Scientist: The target is angiopoietin-related protein 7-like, from Pectinidae: MDGGWTVSVCDMDGGWTIIQQRLAGFTEFDQTWMNYKLGFGKPYEADFWLGNENIWRLTNAAGIQKPYTLRVELTSAEGETRFAEYGYFRIEDEYNGYRLVIGNYSGNAGDAMQTQNGTKFSTGNYDHAMIMNSNCALDRSGGWWFTDCNHANLNGAYKPGSGHNGIFWDTWKEAIDSIKEVRMMIRRGD

The starting minibinder is: MRYLKIHLVIPNEDGSYSVTINVYDDDGDNWTALIDLRKEDGKLVVIKEESASVSLEASVEDGSLVLRVEKDGEVVEYRLSLEELNKLIEELFR

Modelled complex:
Amino acid sequence: MDGGWTVSVCDMDGGWTIIQQRLAGFTEFDQTWMNYKLGFGKPYEADFWLGNENIWRLTNAAGIQKPYTLRVELTSAEGETRFAEYGYFRIEDEYNGYRLVIGNYSGNAGDAMQTQNGTKFSTGNYDHAMIMNSNCALDRSGGWWFTDCNHANLNGAYKPGSGHNGIFWDTWKEAIDSIKEVRMMIRRGD
Amino acid sequence: MRYLKIHLVIPNEDGSYSVTINVYDDDGDNWTALIDLRKEDGKLVVIKEESASVSLEASVEDGSLVLRVEKDGEVVEYRLSLEELNKLIEELFR
């Protein structure tokens, strides 16, 4: 290893930037607020989370004229693939809890993130979920924009076909079914 | 093997750059820092650094970004020349 290499962030091939990847389950996603802020895992080599601060900077650099599109690609334990796209995607800054702003759904996986629009991000050590006396990120073993611990969590434990705290997208696969492969990608819109 | 990786460079609207740096040790452990940089008089200047762990500190010494990791009572250094980083950024955004 010669001490570094680079990734271009503003002009990926086809324009998509991968912000999260679950392919093999060798990266722990039950992480602190600071790790979700800065990113963890092995970007573009293995499973990873890009980092909420980076996602915020990317999605707010476009301003009002160039919103980002989010594409979610999902592969079930049985090998079936589905996708969801949101024609409008950004998150707010850390002061506002990296609040999710999402809309203009299309795809065949179902819109599992609709009820999570407008919510703050939560981690096990920094809970913003709507449920009193409960911590969804601890219960579901990952950081996400939880409301009532349901609907979607693509940062759950890697347990394909199994587990209460697995990777789920409730309009297609519940947590007990746990999704095998996930890729979340963003692209600057028109 | 011990190494440093730059996996994300974001050019900001104010002309600064946000750089995400991971350092890896021989045991496969890693640490992440976010470093904000600005070009002043043709040279990169570090304007902000954040680290995910109290075990990782960042500083600028002799024209290099120095990342120090404390693990098991030992300190390991990773160095990245700001001049080399500047060349990289110029190549990325020419």

Every structure here is computed, and each effect on binding comes from a calculated interface score rather than an experiment.

What happens in the first step, with leucine in place of the binder's Thr20 and tryptophan in place of Tyr24?

Colleague: The variant is far inferior by the score, and no reliable pose emerges. In strand 2, Thr20 hydrogen-bonds to the target's Asn54, which leucine cannot do, while Tyr24 only grazes the target's Gly41 and Lys42. The lost bond or the added bulk could be responsible.

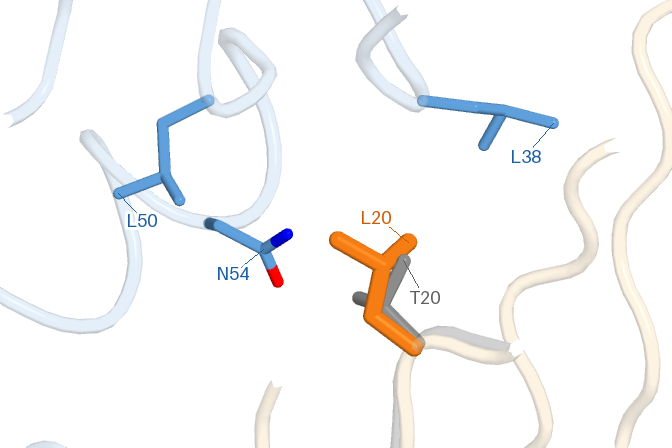
Leucine in place of Thr20, overlaid on the earlier pose near Leu38, Leu50 and Asn54, with the old side chain gray, the new one orange and target residues blue. Each close-up shows one of several predicted models, with close polar atoms joined by dashes; a bond that most other predictions lack is treated as absent in the text.

Scientist: What about phenylalanine in place of His7, with isoleucine in place of Ser51?

Colleague: That pair is superior by the score and enters the parent sequence. Phe7, in strand 1, rests on the target's Pro43 as histidine did, and a nonpolar ring may suit proline better. Ile51, in a loop, only brushes the target's Leu38, while the binder's Tyr24 now packs against Lys42. Neither change can be credited alone.

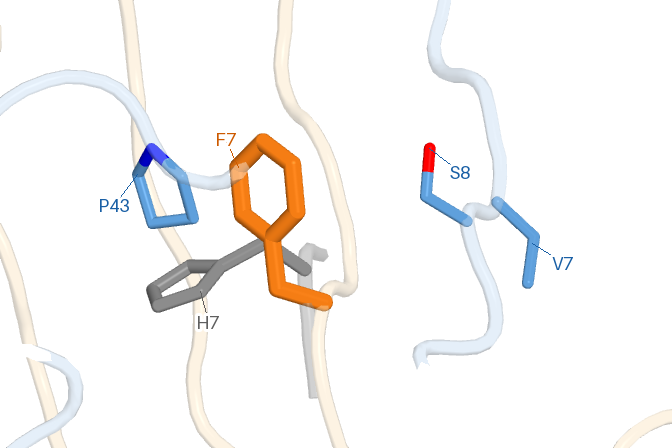
Phenylalanine in place of His7, with the target's Val7, Ser8 and Pro43.

Scientist: And leucine in place of Glu50, with valine in place of Leu80?

Colleague: By the score, this is inferior to the parent sequence. Glu50, in strand 4, forms a salt bridge with the target's Lys37, whereas leucine finds no lasting partner. In strand 7, the shorter Val80 hardly reaches the target's Trp5, on which Leu80 packs. Either loss could matter.

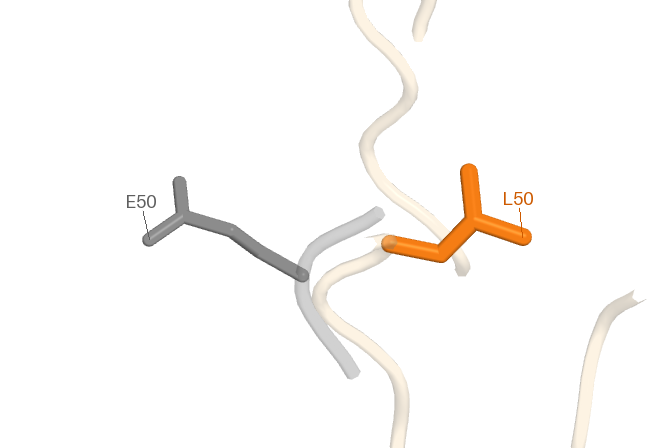
Leucine in place of Glu50, with the old binder overlaid on the new pose.

Scientist: Suppose we put threonine in place of Ser18, glutamine in place of both Asn30 and Leu34, and valine in place of Leu80?

Colleague: The combination is inferior by the score. Thr18, in strand 2, keeps serine's hydrogen bond and packing with the target's Arg57. In strand 3, Gln30 gains a bond to the target's Gly41 backbone and Gln34 one to Asn54, but Val80 loses touch with Trp5. Placing a polar amide against the target's Leu38 may also carry a cost.

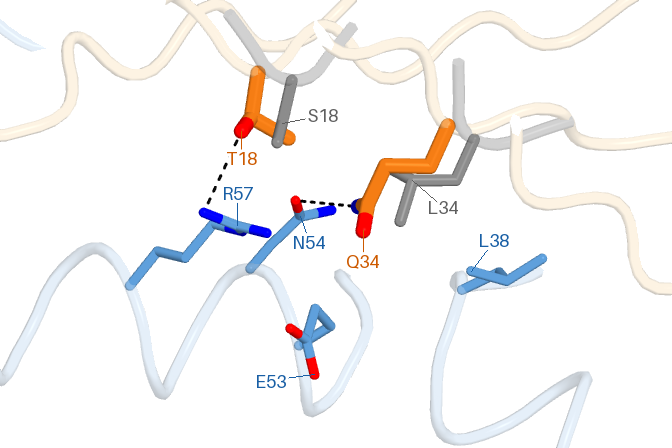
Glutamine in place of Leu34 and threonine in place of Ser18, with the target's Leu38, Glu53, Asn54 and Arg57.

Scientist: How does threonine in place of Ile10 fare by itself?

Colleague: It comes out inferior by the score. Ile10, in strand 1, packs against Asn54, Arg57 and Leu58 on a target helix, and threonine only skims them. That surface seems to need a larger, more hydrophobic side chain.

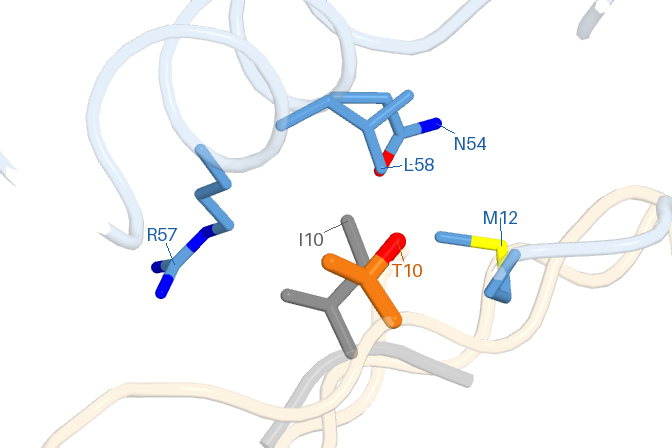
Threonine in place of Ile10, with the target's Asn54, Arg57 and Leu58.

Scientist: What of leucine in place of Glu50, now with aspartate in place of Glu84?

Colleague: This one is far inferior by the score, with no dependable pose. Leucine again removes the charge that pairs with the target's Lys37. Glu84 has only marginal contact with the target's Trp5, but it sits in the binder's helix, where aspartate is generally less favorable and might contribute to the drop.

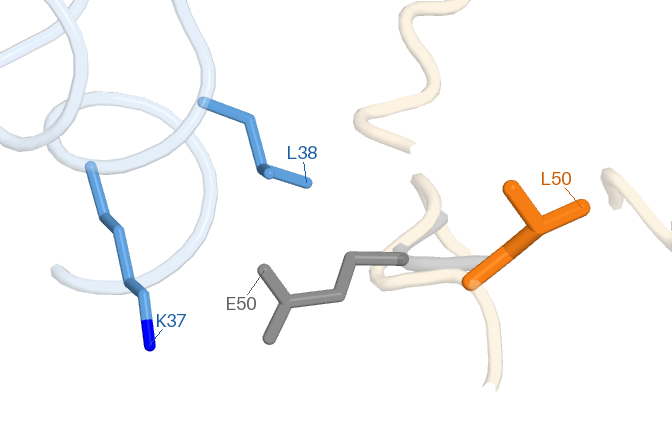
Leucine in place of Glu50, with the target's Lys37 and Leu38.

Scientist: And glutamine in place of Glu13?

Colleague: The two are about level by the score, so the parent sequence stays. Glu13 lies in a loop without a steady partner. Glutamine hydrogen-bonds to the target's backbone at Asn60 and Ala61, but such bonds at an exposed edge may merely replace bonds to water.

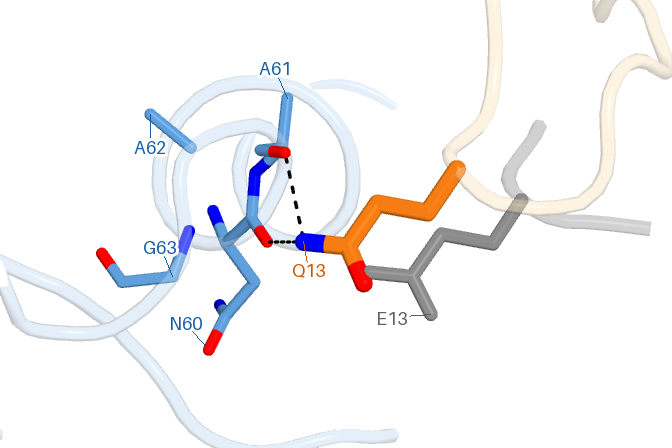
Glutamine in place of Glu13, with the target's Asn60, Ala61 and Ala62.

Scientist: What follows from lysine in place of Leu4 and alanine in place of Thr32?

Colleague: An inferior design by the score. Leu4, in strand 1, lightly touches the target's Gly4 and Trp5, and lysine makes no stable contact. Ala32, in strand 3, still packs on the target's Leu38. The pose shifts, however, separating the binder's Lys5 from Glu45 and its Phe7 from Pro43, which may explain the decline.

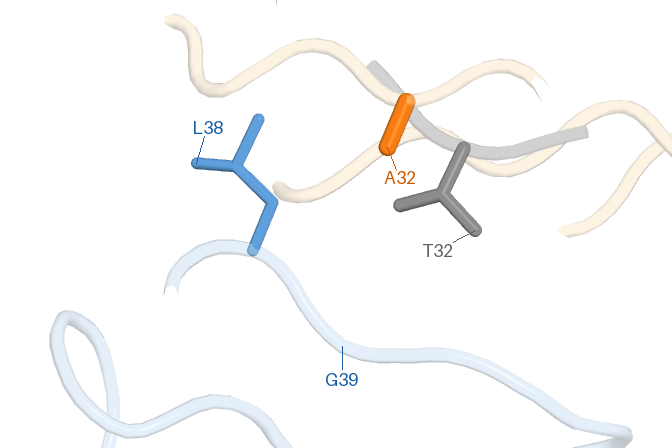
Alanine in place of Thr32, with the target's Leu38 and Gly39.

Scientist: How about leucine in place of Phe7 and glutamate in place of Asp36?

Colleague: Together they are inferior by the score. Leu7 still meets the target's Pro43, and Glu36, in strand 3, keeps the salt bridge to Arg57. The binder's Tyr24 stops packing on Lys42, but otherwise the contacts explain little.

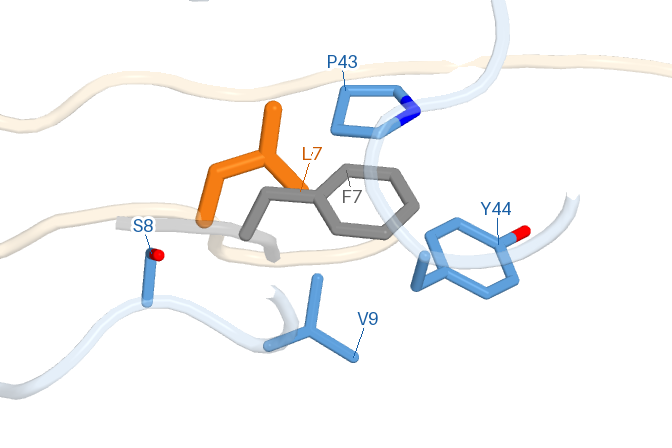
Leucine in place of Phe7, with the target's Ser8, Val9, Pro43 and Tyr44.

Scientist: What does asparagine in place of Leu8 do?

Colleague: By the score it is far inferior, and the binder has no convincing pose. Leu8, in strand 1, packs against the target's Leu50 and Asn54. This lone change suggests a hydrophobic anchor that a polar amide cannot replace.

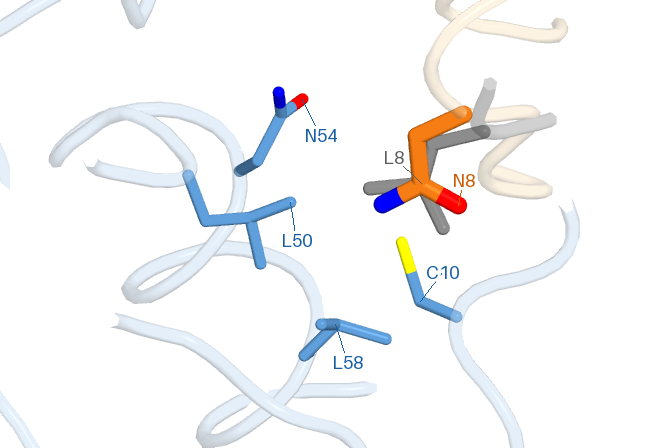
Asparagine in place of Leu8, with the target's Cys10, Leu50, Asn54 and Leu58.

Scientist: And serine in place of Leu8, with lysine in place of Arg2?

Colleague: Also far inferior by the score, again without a trustworthy pose. Arg2 is a loop residue with no persistent target contact, and lysine keeps its charge. Given the asparagine result, losing leucine's packing is the likelier cause.

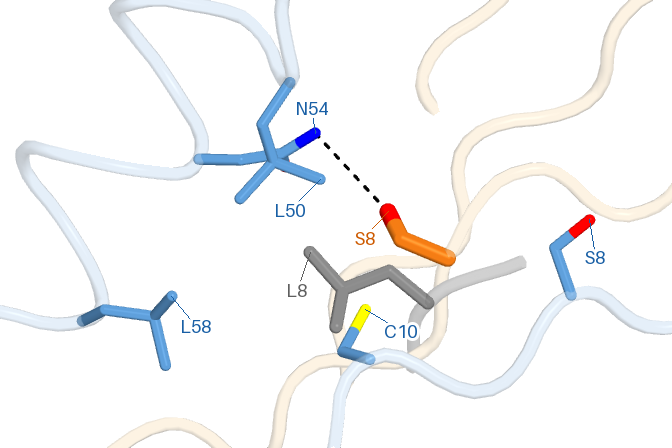
Serine in place of Leu8, with the target's Cys10, Leu50, Asn54 and Leu58.

Scientist: What about threonine in place of Ser18, with serine in place of Thr20?

Colleague: This variant is superior by the score and becomes the parent sequence. Both positions keep a hydroxyl, so Thr18 still bonds to the target's Arg57 and Ser20 to Asn54. The binder's Thr32 gains a hydrogen bond to the target's Gly39 backbone. Moving a methyl group may let the sheet settle more snugly, though the two changes' contributions can't be separated.

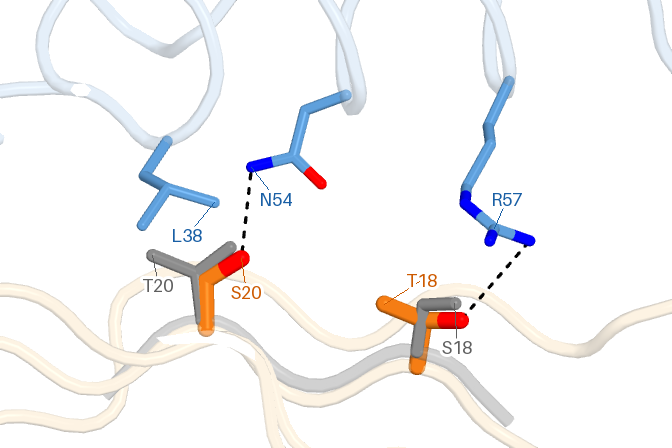
Threonine in place of Ser18 and serine in place of Thr20, with the target's Leu38, Asn54 and Arg57.

Scientist: Suppose we use tyrosine in place of Glu50 and tryptophan in place of Glu84?

Colleague: The result is far inferior by the score. Trp84 packs on the target's Val7, but Tyr50 gives up the Lys37 salt bridge for no steady contact. Hydrogen bonds from the binder's Lys5, Asn12 and Thr32 also disappear, suggesting a wider disturbance.

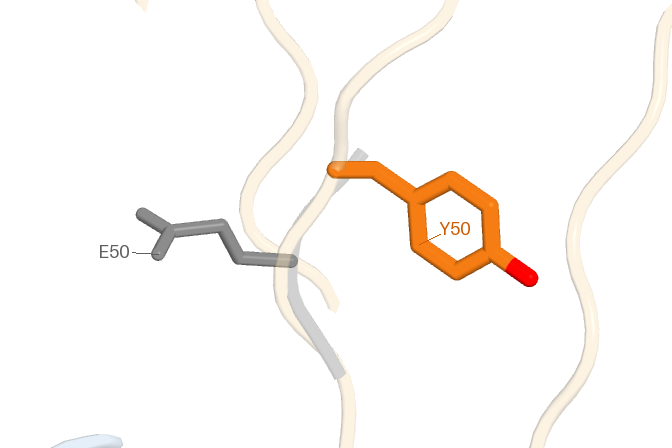
Tyrosine in place of Glu50, with the old binder overlaid on the new pose.

Scientist: And methionine in place of Leu34?

Colleague: Methionine is superior by the score and is carried forward. It packs on the target's Leu38 and Glu53, as leucine did. The binder's Asn22 gains a hydrogen bond to the Gly41 backbone, and its Glu50 now packs on Leu38. A flexible, unbranched hydrophobic side chain may let its neighbors fit more closely.

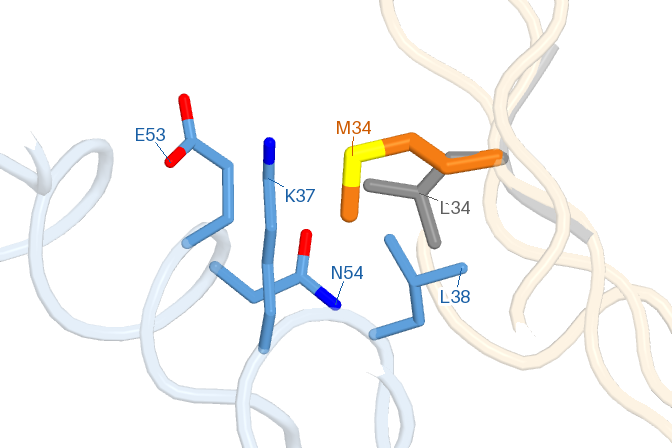
Methionine in place of Leu34, with the target's Lys37, Leu38, Glu53 and Asn54.

Scientist: How do tryptophan in place of Phe7 and glutamine in place of Asn12 compare?

Colleague: They are far inferior by the score. Trp7 keeps the target's Pro43 but trades Leu50 for Gly39 and Phe40. Gln12, in strand 1, retains the hydrogen bond to Arg57 and adds packing. The binder's Lys5 and Asn22 lose their bonds to the target backbone, so the larger ring may be crowding that loop.

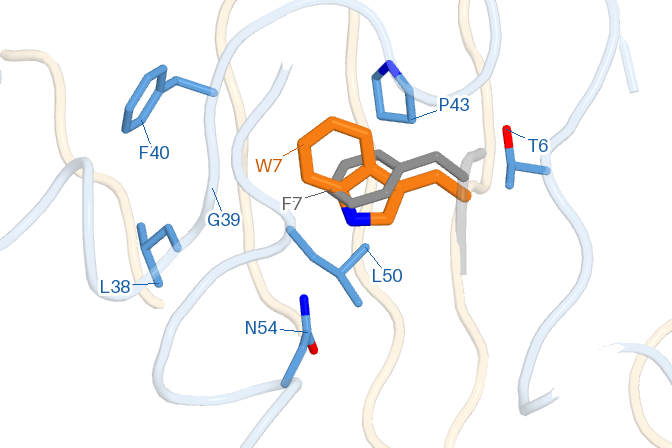
Tryptophan in place of Phe7, with the target's Gly39, Phe40, Pro43 and Leu50.

Scientist: What happens with valine in place of Tyr24 and proline in place of Glu84?

Colleague: By the score, the design is far inferior. Valine loses tyrosine's packing on the target's Lys42. Pro84 does pack on the target's Trp5, but proline lacks a backbone NH and may distort the binder's helix. Either could outweigh the new contacts.

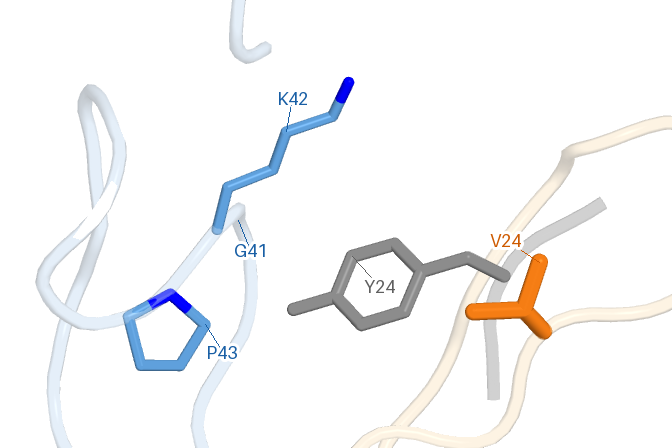
Valine in place of Tyr24, with the target's Gly41, Lys42 and Pro43.

Scientist: And lysine in place of Ile10, aspartate in place of Met34, valine in place of Glu50 and alanine in place of Leu80?

Colleague: That set is far inferior by the score and yields no credible pose. In the parent's pose, Lys10 would face the target's positive Arg57, and Asp34 its negative Glu53. Val50 cannot form the Lys37 salt bridge, and Ala80 offers Trp5 little to pack against. The blame can't be apportioned.

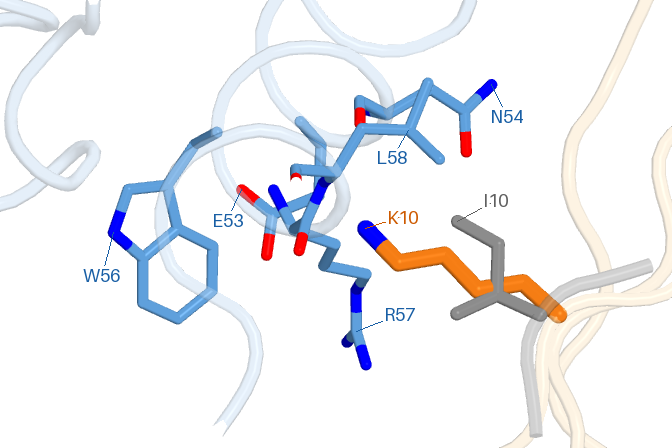
Lysine in place of Ile10, overlaid on the earlier pose near the target's Asn54, Arg57 and Leu58.

Scientist: What about histidine in place of both Lys5 and Leu92, glutamine in place of Glu13, and valine in place of Leu80?

Colleague: This is superior by the score, and all four changes are kept. In strand 1, His5 exchanges lysine's bonds to the target's Glu45 and Pro43 backbone for a hydrogen bond to Ser8. Gln13 grazes the target's Ala61, where glutamate packed on Ala62. Val80 and the helix residue His92 preserve packing on the target's Trp5 and Val9, respectively. The contacts don't clearly explain the gain. Gln13 was neutral alone, and Val80 also appears in inferior variants, so context may matter.

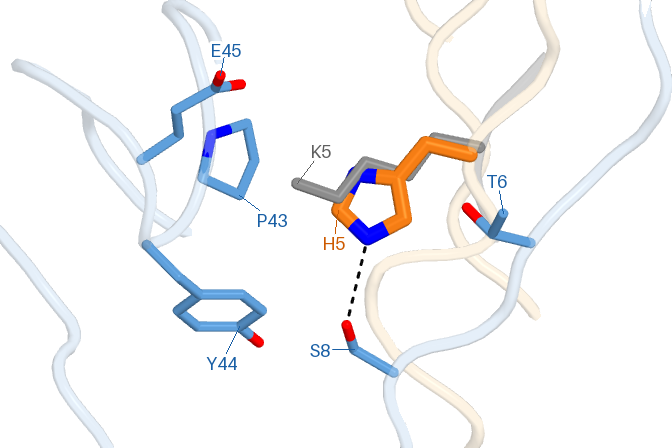
Histidine in place of Lys5, with the target's Ser8, Pro43 and Glu45.

Scientist: Which design is best overall?

Colleague: That one, which is far superior to the start by the score and has a confidently predicted interface: MRYLHIFLVIPNQDGSYTVSINVYDDDGDNWTAMIDLRKEDGKLVVIKEEIASVSLEASVEDGSLVLRVEKDGEVVEYRVSLEELNKLIEEHFR

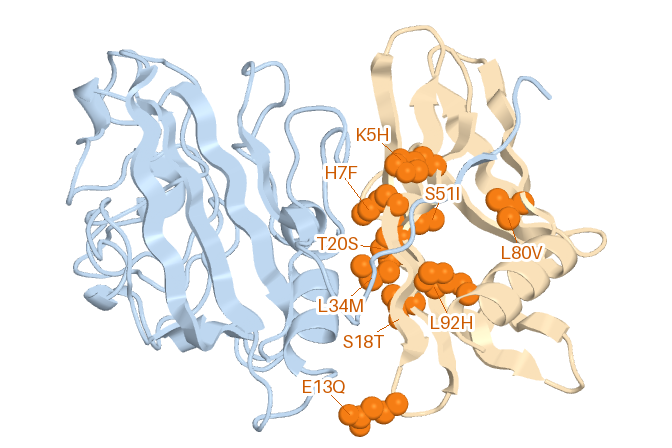
The final complex, with the target pale blue, the binder pale orange and side chains that differ from the start as orange spheres.

Scientist: So what does this target want from a binder?

Colleague: The predictions favor an edge strand whose Leu4 and Ile6 pair with the target's backbone from Gly4 to Ser8. Along that strand, the clearest needs are hydrophobic side chains at binder positions 8 and 10, against the target's Leu50, Asn54 and Leu58. Phenylalanine at 7 suits the target's Pro43, and methionine at 34 suits Leu38.

Around that core, with less certainty because changes came together, they favor small hydroxyl side chains at binder positions 18 and 20 for the target's Arg57 and Asn54, tyrosine at 24 for Lys42, and glutamate at 50 for Lys37.

They argue against polar residues at 8 or 10. Every variant that replaces the binder's Glu50 or Glu84, or adds bulk at 20 or tryptophan at 7, is also inferior by the score, though always alongside other changes. An extra contact does not by itself mean stronger predicted binding.